Scientist: The starting design is a 69-residue minibinder against a Tyr recombinase domain-containing protein from Corynebacterium.

Target: MLRAQLLTILDLTTGAGLSSQEIRHLRGSDISPLELPERTVVQIAVRKKGVVSRVVPVVCPVRGHRLLTRAREVGQGYVFPIVGETMPRNAICHVAEELVEQGFPGFNAAALRNRWVVKLASDPGVPAAMLMKMAGIADLRVLHDLEADLPKFSPEDEARALLHCKGEDL

Starting design: MKNFTKKEKEKAKELYKSVKKEIDPNTSESEINYIILIAWADLYGDDEDGFIILPKFYEVYKELKKKEQ

How does it sit?

Colleague: The structures and binding outcomes here are all computational predictions, not measurements. Binder helices 2 and 3 cover a hydrophobic patch including target L6, L7, L10, F104 and F107. At its edges, binder E31 and D42 form salt bridges with target R115 and R63. This design is our reference until a mutant outscores it.

Scientist: Binder I38 rests against target T14 and R115. What does I38V do?

Colleague: Predicted affinity is about unchanged. Valine keeps T14 but loses R115, a contact that seems dispensable here.

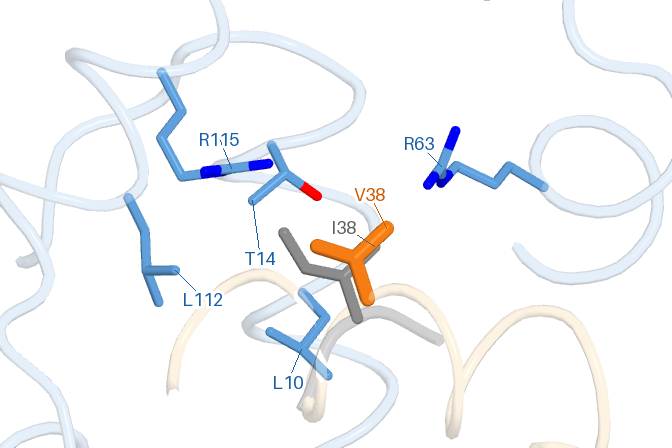
I38V near target T14 and R115, with the old side chain gray, the new one orange and target residues blue. Dashes in these pictures mark polar contacts in a single prediction; some don't hold up in repeat predictions, and the text doesn't count them.

Scientist: What about D46W, where a loop aspartate only grazes target R3, L7 and R66?

Colleague: It underperforms in silico, and no reliable binding pose emerges. A bulky, neutral ring may suit those arginines less than an acid does.

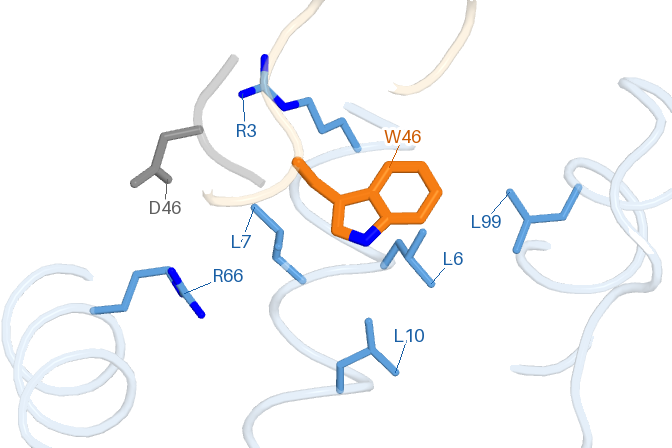
D46W overlaid on the earlier design's pose, near target R3, L7 and R66.

Scientist: K11Y changes a helix 1 lysine with no lasting target contact.

Colleague: The mutant is level by the score. Tyrosine also stays clear of the target.

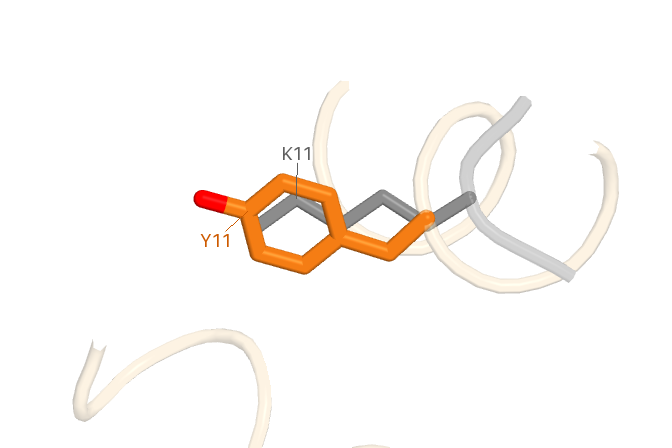
K11Y, with no target residue near enough to draw.

Scientist: And A41V? The alanine just brushes target L7 and L10.

Colleague: That is expected to reduce affinity. Valine settles against target L6, L7 and L10, but its branching may crowd the site or strain the helix.

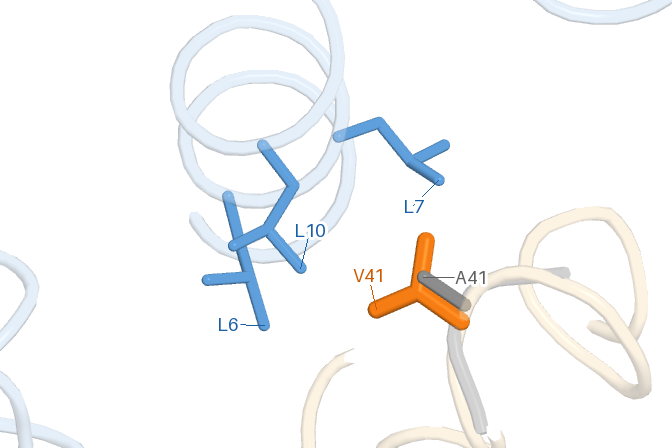
A41V beside target L6, L7 and L10.

Scientist: Suppose I38L, at target T14 and R115, comes with D46L, near target R3, L7 and R66.

Colleague: Predicted affinity decreases sharply, and the pose becomes uncertain. Leucine changes the shape at one site and removes a charge at the other; either could be responsible.

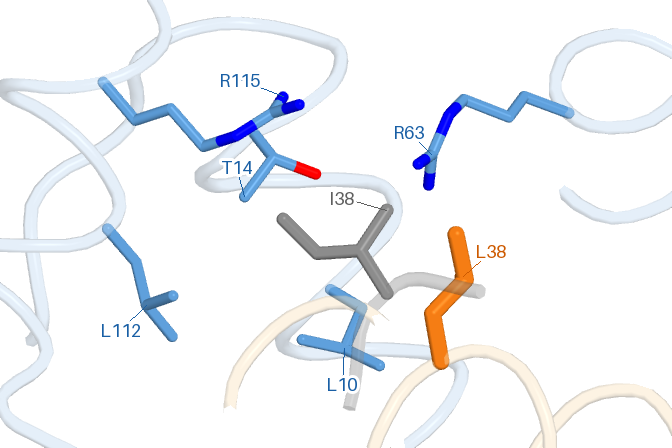
I38L near target T14 and R115.

Scientist: How about Y34H with L54F? Y34 contacts target F107, A111, L112 and R115 and hydrogen-bonds to the N108 backbone; L54 lies against target F104.

Colleague: This mutant outperforms in silico and becomes the reference. Histidine retains F107, L112 and the hydrogen bond, while phenylalanine adds target P105. Binder E22 also gains a salt bridge with target R115, perhaps freed by the smaller ring at 34. Neither mutation can be credited alone.

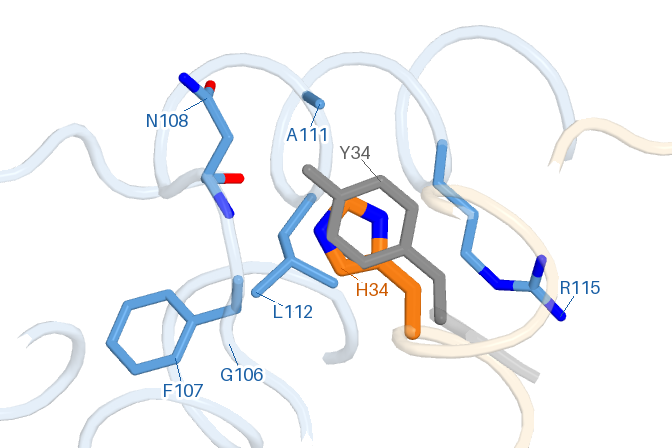
Y34H among target F107, N108, L112 and R115.

Scientist: L37 now touches target L10, P105 and F107, and F51 touches target L2, R3 and F104. What happens with L37G and F51M?

Colleague: The mutant is far less likely to bind, by the model, and has no dependable pose. Losing a leucine and an aromatic ring together probably hollows out the hydrophobic interface.

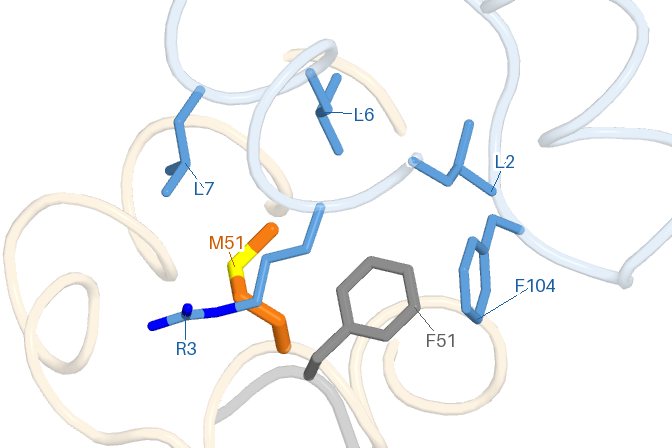
F51M overlaid on the earlier design's pose, near target L2, R3 and F104.

Scientist: Take E31K with D46G. In this reference, E31 sits near the like-charged target D149. D46 forms a salt bridge with target R66, and its backbone hydrogen-bonds to target R3.

Colleague: The pair is inferior by the score. Lysine pairs with D149, but glycine gives up both bonds, which may outweigh that gain.

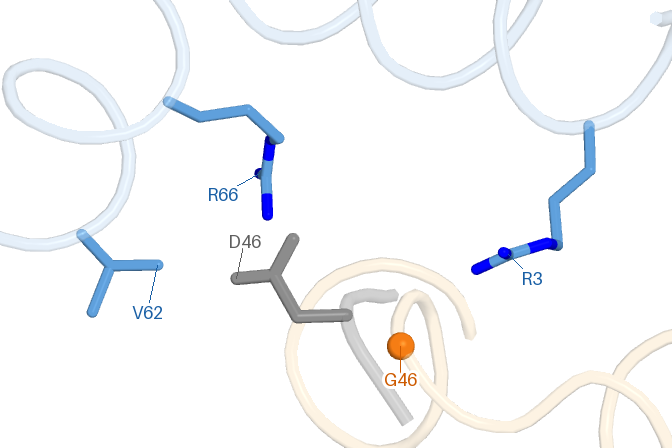
D46G near target R3 and R66.

Scientist: What of G45Q with D46Y? Both original residues bond to target R3 through their backbones, and D46 pairs with target R66.

Colleague: Predicted affinity decreases. Glutamine keeps its R3 bond, touches target L7 and hydrogen-bonds to R66, while tyrosine only skims the arginines. The missing acid may matter, as may the glycine's flexibility.

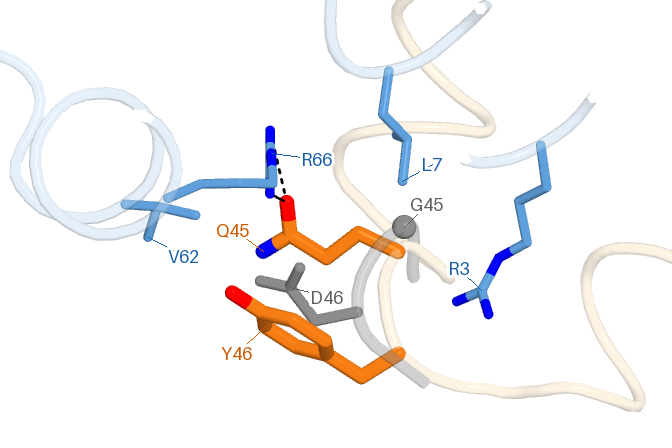
G45Q and D46Y near target R3, L7 and R66.

Scientist: Consider L37M with A41Y. L37 contacts target L10, P105 and F107; A41 lightly touches target L7, L10, V62 and R66.

Colleague: It underperforms in silico. Methionine adds target L6, and tyrosine fits against target L7, L10 and R63, hydrogen-bonding to target D11 and R63. However, binder D47 loses its backbone bond to target R3. As with valine, position 41 may be overfilled, though methionine could contribute.

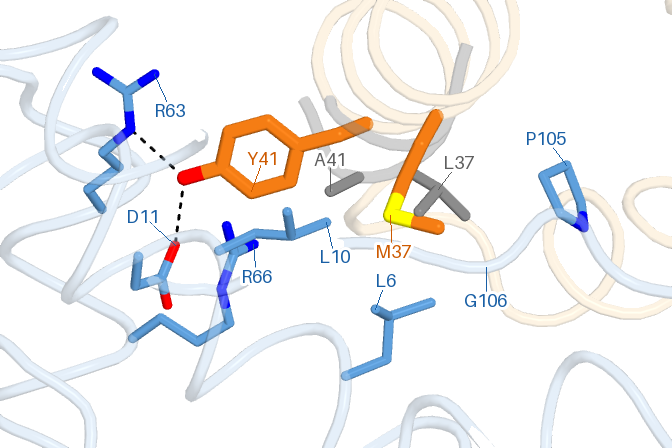
L37M and A41Y near target L6, L10, D11 and R63.

Scientist: And H34K with I35T? H34 holds target F107, L112 and the N108 backbone, while I35 hardly reaches target R115.

Colleague: These mutations are expected to reduce affinity greatly. Lysine touches target A111 and L112 but loses F107 and N108, and binder E22's salt bridge disappears. Threonine stays peripheral. A positive charge near R115 may be unwelcome, though the two effects aren't separated.

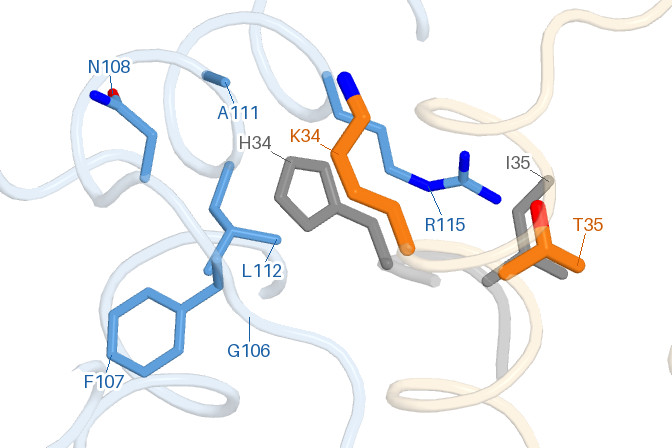
H34K near target F107, N108, A111 and L112.

Scientist: Now I36G, which has no consistent target contact, joins D46W, at target R3 and R66.

Colleague: The mutant is far inferior by the score, with no trustworthy pose. D46W was already unfavorable alone, and glycine may also destabilize helix 2.

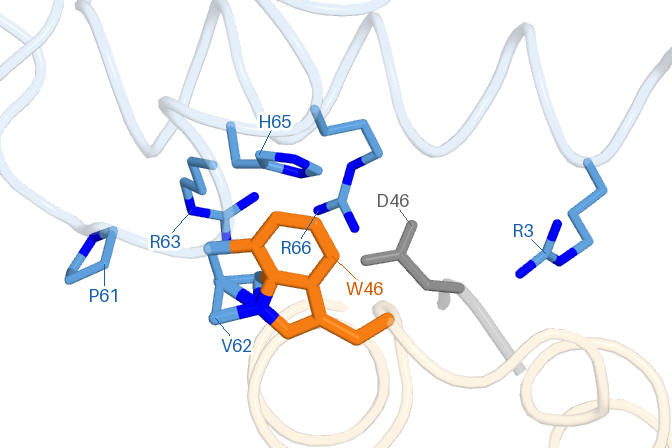
D46W near target R3, V62 and R66.

Scientist: What does H34N do alone, at target F107, L112 and the N108 backbone?

Colleague: It is less likely to bind, by the model. Asparagine retains only L112. Since tyrosine and histidine both reach F107 and N108, a ring that can hydrogen-bond seems to suit this spot.

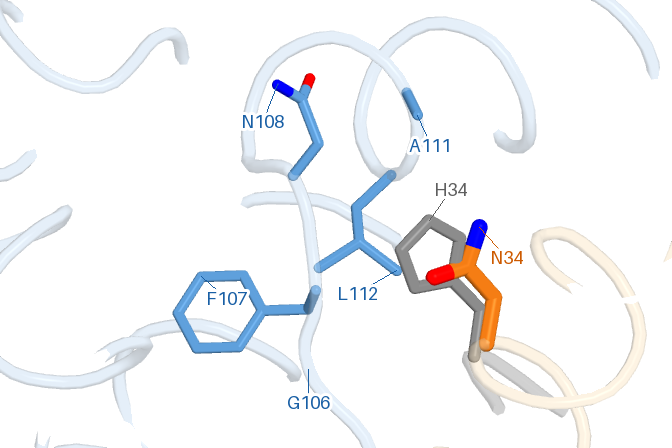
H34N near target F107, N108 and L112.

Scientist: How does D46Y fare with F54D? D46 bonds to target R3 and R66; F54 covers target F104 and P105.

Colleague: Predicted affinity decreases steeply. Tyrosine trades its arginine bonds for contact with target V62, and aspartate scarcely meets F104. The pair probably suffers both from losing a useful charge and from placing one beside a hydrophobic surface.

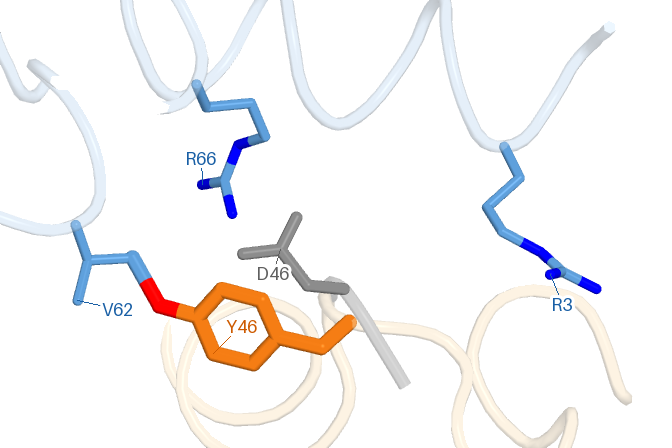
D46Y near target R3, V62 and R66.

Scientist: W40 leans on target L6 and L7, and E48 grazes target R3. What about W40R with E48H?

Colleague: That underperforms badly in silico. Histidine hydrogen-bonds to R3, but the new arginine finds no stable contact, and binder D46 loses target R66. Uncovering the leucines is a plausible cause.

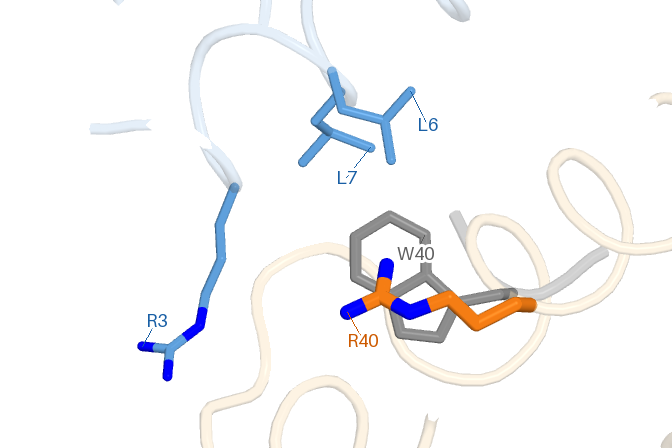
W40R near target R3, L6 and L7.

Scientist: P55K replaces a helix 3 proline that rests on target F104.

Colleague: It is expected to enhance affinity and becomes the reference. Lysine keeps F104 and hydrogen-bonds to the backbone of target Q102, while binder Y58 gains F104. The new bond probably helps, and removing proline may ease the helix.

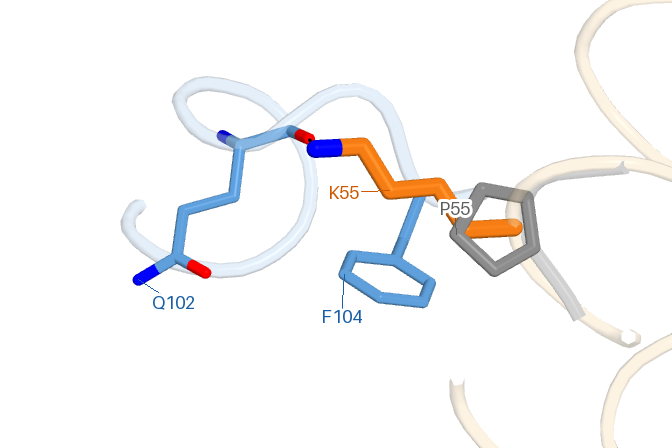
P55K beside target Q102 and F104.

Scientist: And A41S with F54L? A41's backbone now hydrogen-bonds to target R66, and F54 contacts target F104 and P105.

Colleague: Predicted affinity increases, so both mutations carry forward. Serine and the restored leucine keep the same partners, and binder D47 regains its backbone bond to target R3. These contacts do little to explain the gain or say which mutation earns it.

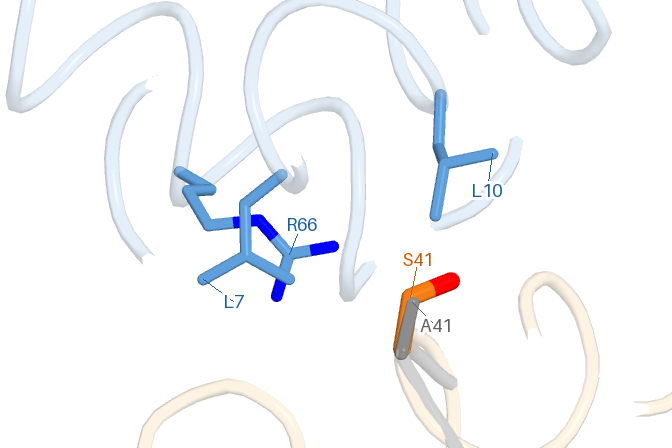
A41S near target L7, L10 and R66.

Scientist: What about D42Q with E48W? D42 forms a salt bridge with target R63, and E48 just brushes target R3.

Colleague: The mutant performs about the same in silico, so the reference stays. Glutamine lies against R63, and tryptophan makes little contact. Binder S41 gains a hydrogen bond to R63, perhaps offsetting the lost bridge.

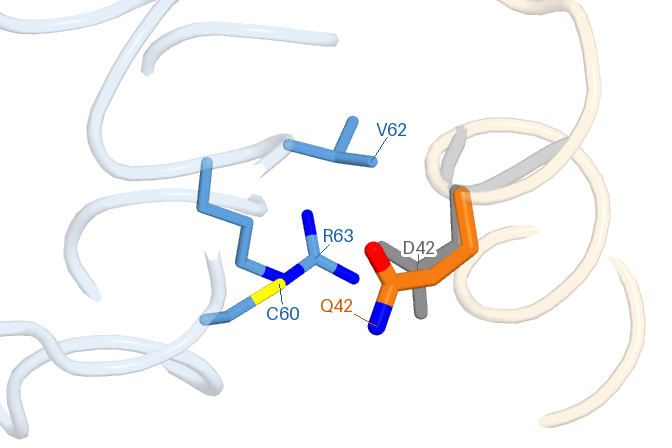
D42Q near target C60, V62 and R63.

Scientist: Which design comes out best overall?

Colleague: The one carrying Y34H, A41S and P55K, with position 54 back to leucine. It is far superior to the start by the score, and its modelled interface is confident.

Final design: MKNFTKKEKEKAKELYKSVKKEIDPNTSESEINHIILIAWSDLYGDDEDGFIILKKFYEVYKELKKKEQ

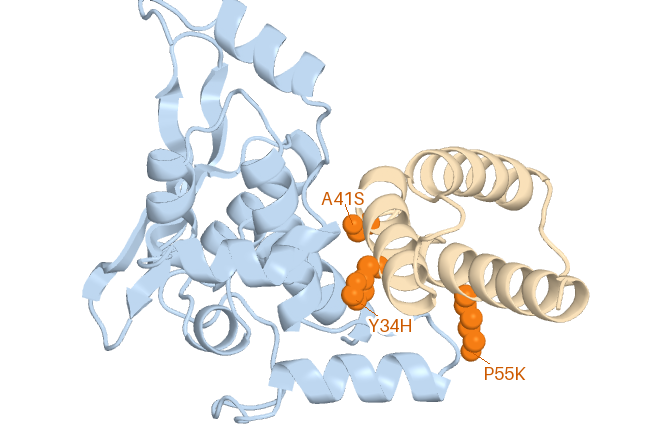
The final complex, with the target pale blue, the binder pale orange and side chains differing from the start as orange spheres.

Scientist: So what does this target want from a binder?

Colleague: The predictions favor hydrophobic cover with polar edges. Binder L37, W40, F51, L54 and Y58 cover the patch around target L6, L7, L10, F104, P105 and F107. Position 34 suits a hydrogen-bonding ring, 38 isoleucine or valine, and 41 a small side chain. Lysine at 55 reaches the target Q102 backbone. Binder acids E22, E31, D42 and D46 meet target R115, R63 and R66; D42 looks replaceable, but every mutant lacking D46 scores lower.

The predictions disfavor bulk at 41, lysine or asparagine at 34, glycine in helix 2, and charges at 40 or 54, although much of that evidence comes from paired mutations.